# Refining a minibinder against NusA

The target is the probable transcription termination protein NusA from the Asgard group, possibly a single domain of it.

Target sequence: MGDNKMPAVKLSQTEMQYITIFQGIVNVTINDCIVDDEENKVVFVVSEGQAGLAIGKRGININKLKEMIAKDVEIIEHSSDPAKFIRNCFLPIIIKNITFVDRSSGKAATVEVDNKDKGRAIGRNGKNINKVKNLVLRQFDILDVMIKQ

Starting binder sequence: NEEKEFKELAKKLISIMKEEGYEYEPDKKDDTSESYEIIIKNFSKRLIEFLEKRGIPKKERRRLKRLYKKADGNIEASKKFVRLLIKVYERQ

The two are predicted to dock like this:
């Protein structure tokens, strides 16, 4: 009761507009929204158990949203468990193991993936791992996310 | 006036939501009636969801959800609804 709250999620007017549009299509709880102008994409973090509803049958909801905002859309399912949330962020890449390390500045996560998946997990110029770091920092007090070598 | 109270209610919701972990970073361009409508719609839905998790009475939950739907696109209904929503929150 009351004290299980995550670190603050900062929302701009643009992000709130996208959330409002999505919620006009389907009744889902959206925990976070990040705009990636470079990739012309919006990432939505939806409440645990609601990813299927957000996407809709044969993608009807997510496709309607893509059309309305003229951007690509990614759906990530929230979890109050940091390890599970990190796993959700990397889907469809399967995470073999996650280790949390306490640093002087805060907690960091080390993520193990199959060698064949390391490139995708990091992404071009670190784009994917930086997206995951940003999402995780907004939801939890975890300052870094690293791929284990 | 009508716009002034609407703005003050939106600011109250922003303050409440900041305490609950959702910060809003306004832009100077965001001081319009349309901007406050978006804030009120988004943050009042979030506050209802928060109150549901706290276990408010089923009758009150239904009332808030009904009023939220009726308020869409109606400034006077929105003001009445947000005033009630804040009172319910403050009683918790």

All structures and effects on binding described here are computed predictions, with no laboratory measurement behind them.

## The binder's strand and second helix

The first variant, Glu25Leu/Ile39Tyr/Glu49Gly, scores below the starting design, which remains the baseline. In that design, binder Glu25 pairs its backbone with target Leu11. On the binder's second helix, Ile39 grazes target Gln13 and Met16, and Glu49 hydrogen-bonds to target Thr29. The variant cannot be placed reliably on the target. Tyrosine may crowd the interface and glycine may loosen the helix, but their effects cannot be separated.

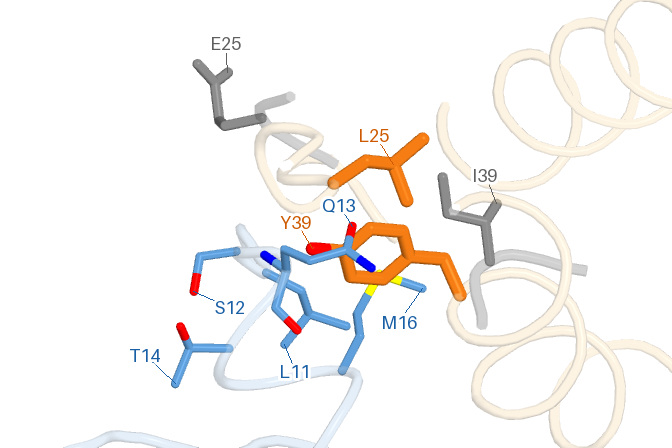
Glu25Leu and Ile39Tyr overlaid on the baseline pose near target Leu11, Gln13 and Met16, with old side chains gray, new ones orange and target residues blue. Dashes in these pictures mark polar contacts in a single prediction; some don't hold up in repeat predictions, and the text doesn't count them.

With Ser35Asp/Glu49His, the modelled interface improves, and both changes enter the baseline. Binder Ser35 only brushes target Gln13, whereas Asp35 rests against it and forms a hydrogen bond, as suits a carboxylate beside an amide. Binder Tyr24 loses its own bond to Gln13, and binder Asp30 loses contact with it. His49 gives up the glutamate's hold on target Thr29. The aspartate is a plausible source of the gain, though it is not tested alone.

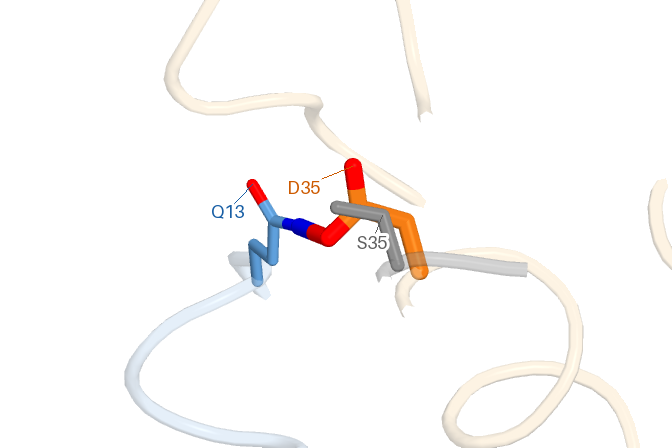
Ser35Asp beside target Gln13.

Glu23His/Lys41Glu brings a large predicted loss and is discarded. In the baseline, binder Glu23 makes backbone hydrogen bonds with target Val9 and Leu11 and lies against target Lys10, while binder Lys41 leans on target Thr20. No dependable pose emerges for the variant. Removing a negative charge beside Lys10 could be costly, as could reversing the charge at binder position 41.

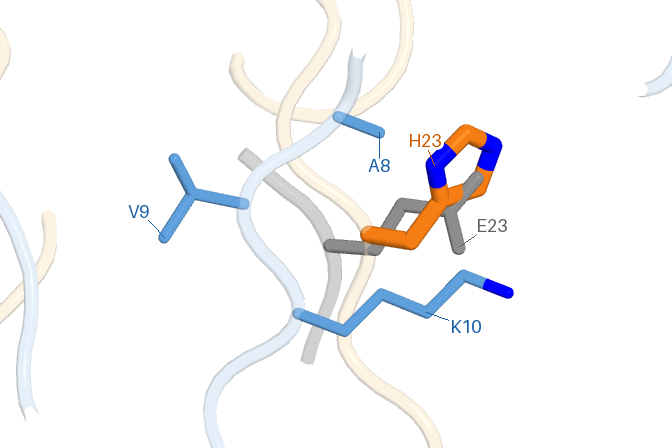
Glu23His overlaid on the baseline pose, with target Ala8, Val9 and Lys10.

On its own, Ile38Thr is expected to hurt, so isoleucine stays. Both side chains contact target Met16 and Gln17, and binder Glu23 even gains a contact with target Ala8. The contacts alone do not explain the loss, but the smaller, more polar threonine probably covers the methionine less well.

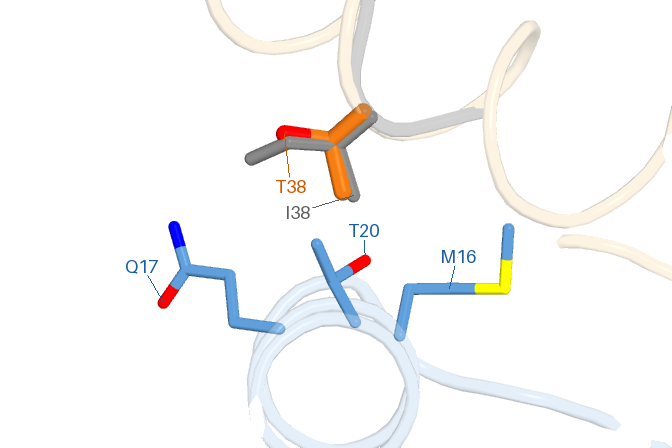
Ile38Thr with target Met16, Gln17 and Thr20.

## The paired strands and the adjoining loop

The modelled interaction gets much weaker with Glu23Arg/Glu25Lys/Asp35Glu, and the baseline stands. Both binder glutamates lie against target Lys10, so making them positive plausibly turns attraction into repulsion. Lengthening binder Asp35 might also upset its bond to target Gln13. Without a trustworthy pose for the variant, neither idea can be checked.

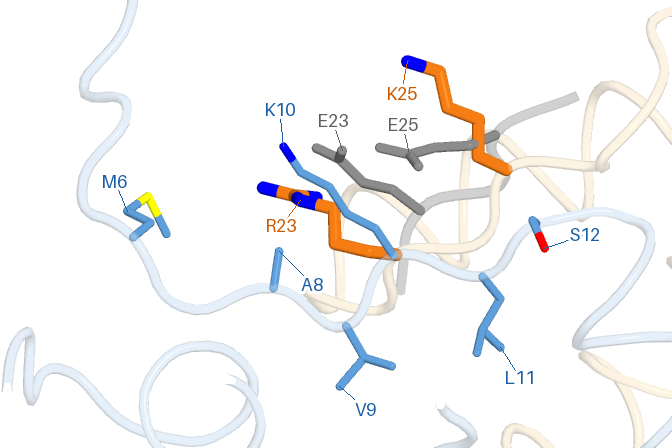
Glu23Arg and Glu25Lys overlaid on the baseline pose, along target Ala8 to Ser12.

Tyr22Asp/Glu23Ile/Glu25Gln scores far below the baseline and is dropped. Binder Tyr22 normally covers target Val9 and hydrogen-bonds to the backbone of target Asn31, roles that a short, charged aspartate seems ill suited to fill. The other changes neutralize both acids beside target Lys10. The variant's placement is uncertain, and any of the three could contribute.

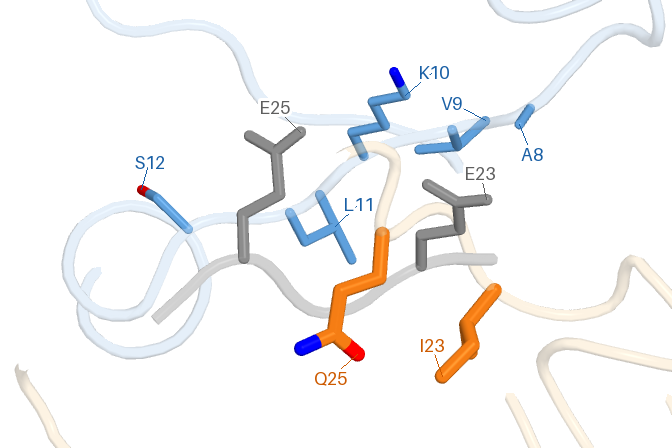
Glu25Gln and Glu23Ile overlaid on the baseline pose, along target Ala8 to Ser12.

Under Lys28Gln/Asp31Tyr/Phe43Leu, the modelled interface deteriorates sharply, and none of the changes is kept. Binder loop residues Lys28 and Asp31 only skim target Gln13, while Phe43 on the second helix sits against target Met16. Losing an aromatic partner for methionine is one possible cause and a reshaped loop is another, but the variant yields no credible arrangement to inspect.

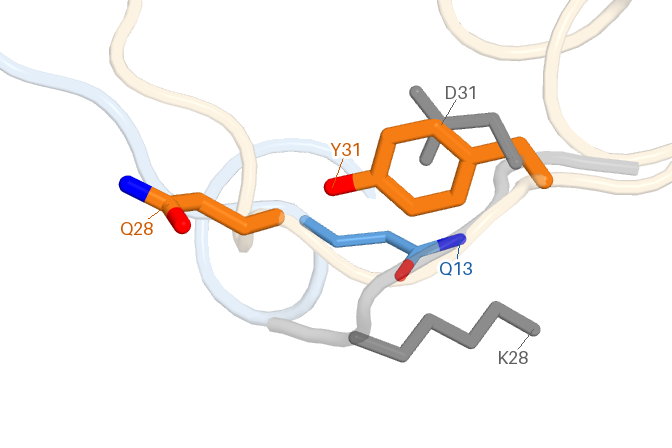
Lys28Gln and Asp31Tyr overlaid on the baseline pose near target Gln13.

## The middle of the helix and the neighboring strand

Asn42Asp produces a large predicted loss and is rejected. Binder Asn42 nestles against target Met16 and Ile19, hydrogen-bonding to the Met16 backbone and to target Thr20. Aspartate has nearly the same shape, yet the complex is no longer predicted with confidence. The likely problem is a negative charge pressed against nonpolar side chains and a backbone carbonyl.

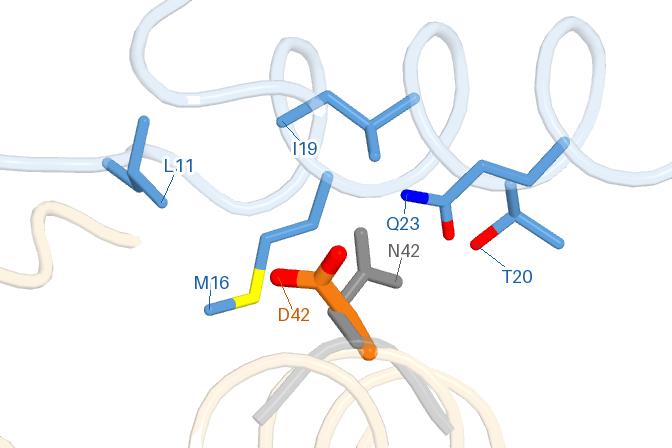
Asn42Asp overlaid on the baseline pose among target Leu11, Met16, Ile19, Thr20 and Gln23.

The single change Glu23Leu scores below the baseline, so glutamate is retained. Leucine preserves the backbone bonds to target Val9 and Leu11, still touches target Lys10 and also reaches target Ala8. Binder Tyr22 gains contact with target Asn31 as well. A loss despite these additions suggests that the charge next to Lys10 is worth more than extra nonpolar contact.

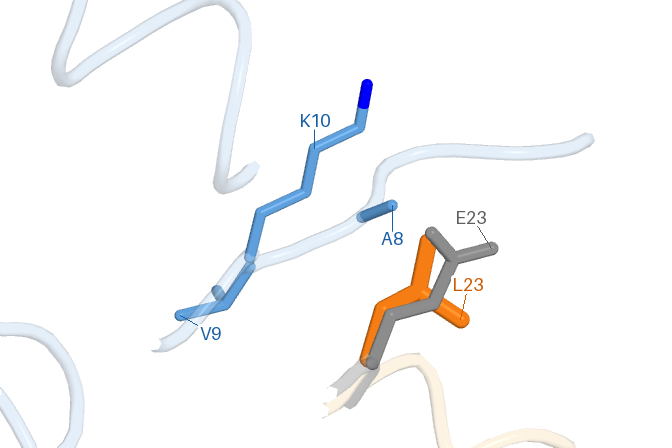
Glu23Leu with target Ala8, Val9 and Lys10.

Asn42Ala makes the modelled interaction stronger and joins the baseline. Alanine keeps the contacts with target Met16 and Ile19, and the backbones of binder Ala42 and Ile38 now hydrogen-bond to target Thr20. Binder Arg46 trades a bond to the backbone of target Ile30 for contact with target Thr29. The asparagine's side-chain bonds thus appear dispensable, which points to charge as the trouble with aspartate. A small, nonpolar, helix-favoring residue may let the two helices fit together more closely.

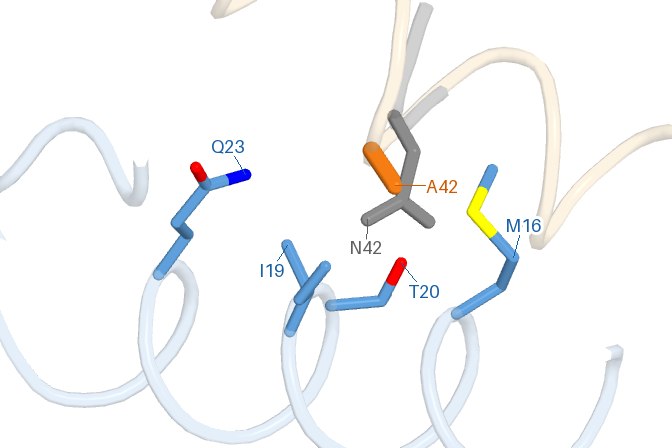
Asn42Ala with target Met16, Ile19, Thr20 and Gln23.

## Along the target helix

Ile39Val/Lys41Gln leaves the modelled interface about level with the baseline and is not adopted. Valine still meets target Met16, and glutamine takes over the lysine's contact with target Thr20. The binder seems to tolerate a slightly smaller branched residue at 39 and a neutral one at 41.

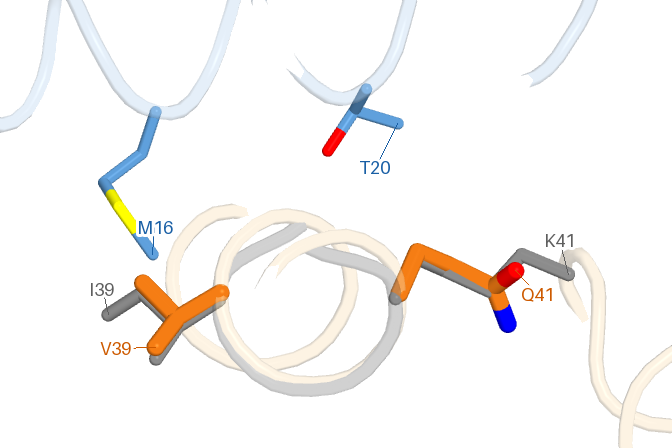
Lys41Gln and Ile39Val with target Met16 and Thr20.

Glu20Leu/Asp27Glu/Lys41Gln gives a predicted gain, and all three changes are carried forward. Binder Asp27 scarcely reaches target Gln13 and Thr14. The longer Glu27 lies against target Ser12 and Gln13 and hydrogen-bonds to Ser12 and to both the side chain and backbone of Thr14. An acid suits this spot at the start of a helix, where backbone amides lack partners. Binder position 20 has no lasting target contact before or after, and position 41 stays against target Thr20. Glu27 is therefore the likeliest contributor, although no variant isolates it.

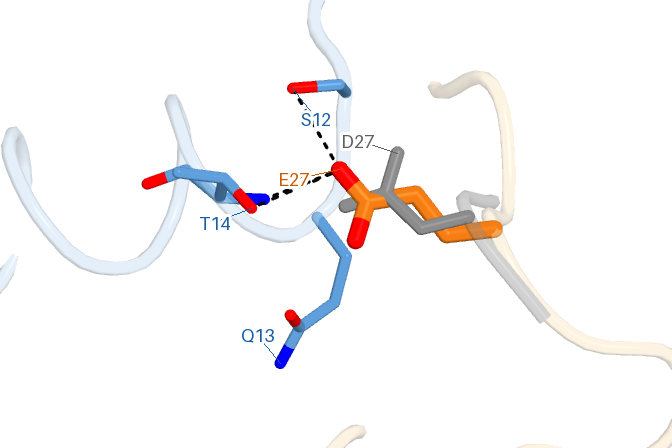
Asp27Glu with target Ser12, Gln13 and Thr14.

Ile39Ala/Lys45Glu is expected to hurt badly and is set aside. Alanine all but loses the contact with target Met16. Binder Lys45 stretches across target Gln23, Asn27 and Val28 and hydrogen-bonds to Asn27, whereas glutamate retains only Gln23. Farther away, binder Glu25 parts from target Lys10 and binder Glu27 from target Ser12, suggesting that the two changes together shift the binder.

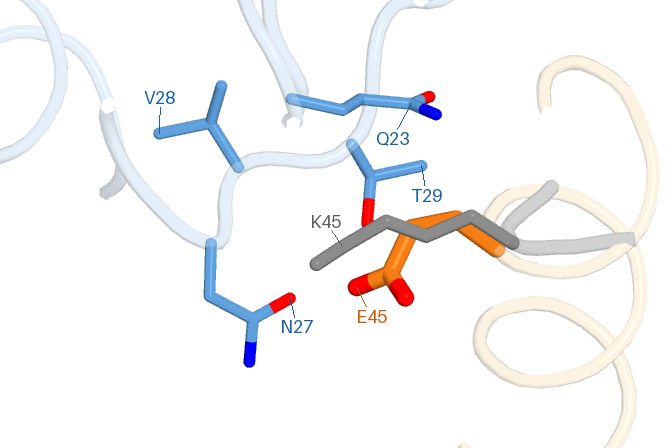
Lys45Glu with target Gln23, Asn27, Val28 and Thr29.

With Ile38Thr/Arg91Glu, the modelled interaction gets weaker, and the baseline holds. Binder position 91 makes no consistent target contact with either residue. Thr38 keeps the isoleucine's contacts, but binder Ala42 loses its backbone bond to target Thr20, and binder Arg46 loses the bonds it makes in this baseline to target Asn31 and Ser47. The result agrees with Ile38Thr alone, though Arg91Glu may contribute.

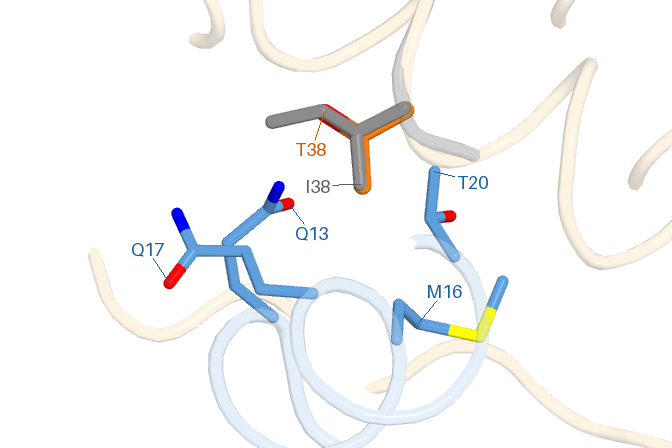
Ile38Thr with target Gln13, Met16, Gln17 and Thr20.

## The strand beside target Lys10

Glu23Trp/Glu25Arg scores far below the baseline and is not kept. Both new residues maintain the backbone pairing and still touch target Lys10, while binder Ala42 and Arg46 lose their bonds to target Thr20 and Ser47, respectively. Strand pairing alone appears insufficient: replacing two acids with a bulky ring and a positive charge probably spoils the attraction to the lysine.

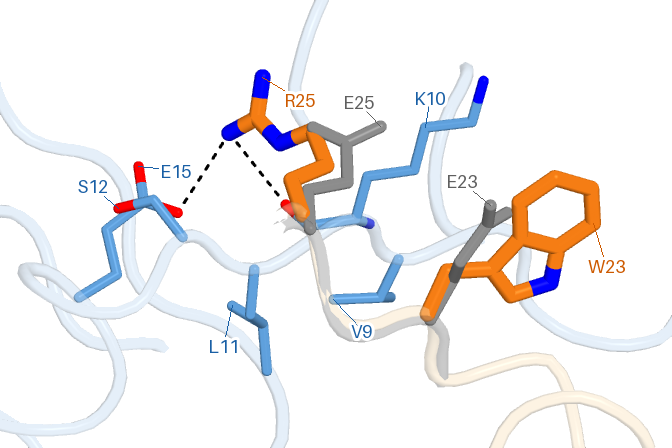
Glu23Trp and Glu25Arg with target Val9 to Ser12 and Glu15.

## The whole interface

The best design carries Glu20Leu/Asp27Glu/Ser35Asp/Lys41Gln/Asn42Ala/Glu49His. It scores far above the starting design, and its interface is predicted with confidence.

Final binder sequence: NEEKEFKELAKKLISIMKELGYEYEPEKKDDTSEDYEIIIQAFSKRLIHFLEKRGIPKKERRRLKRLYKKADGNIEASKKFVRLLIKVYERQ

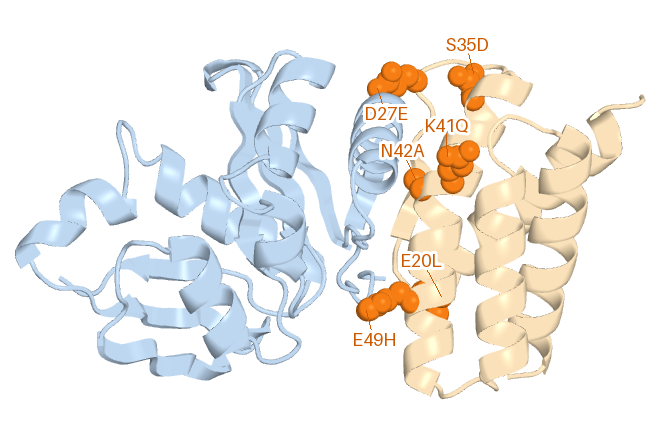
The final complex, with the target pale blue, the binder pale orange and side chains that differ from the start as orange spheres.

The predictions favor a binder strand whose backbone, from Gly21 to Glu25, pairs with target Val9 and Leu11. Glutamate is preferred at binder position 23, and probably at 25, beside target Lys10. Binder Tyr22 covers target Val9, and binder Tyr24 lies over target Ser12, Gln13 and Met16. At the start of the target helix, acidic hydrogen-bond acceptors appear useful, namely binder Glu27 and Asp35, though each arrives alongside other changes.

Around target Met16, the predictions favor a nonpolar binder face: isoleucine at 38, isoleucine or valine at 39, a small alanine at 42 and probably phenylalanine at 43. Binder position 41 accepts lysine or glutamine, and the long side chains of Lys45 and Arg46 reach the target loop around Asn27 and Thr29.

The clearest changes to avoid in the binder are aspartate at 42, threonine at 38 and leucine at 23, each a predicted loss on its own. Combined variants also argue, less directly, against positive charges facing target Lys10, acids at binder positions 41 and 45, and a much larger or smaller side chain at 39.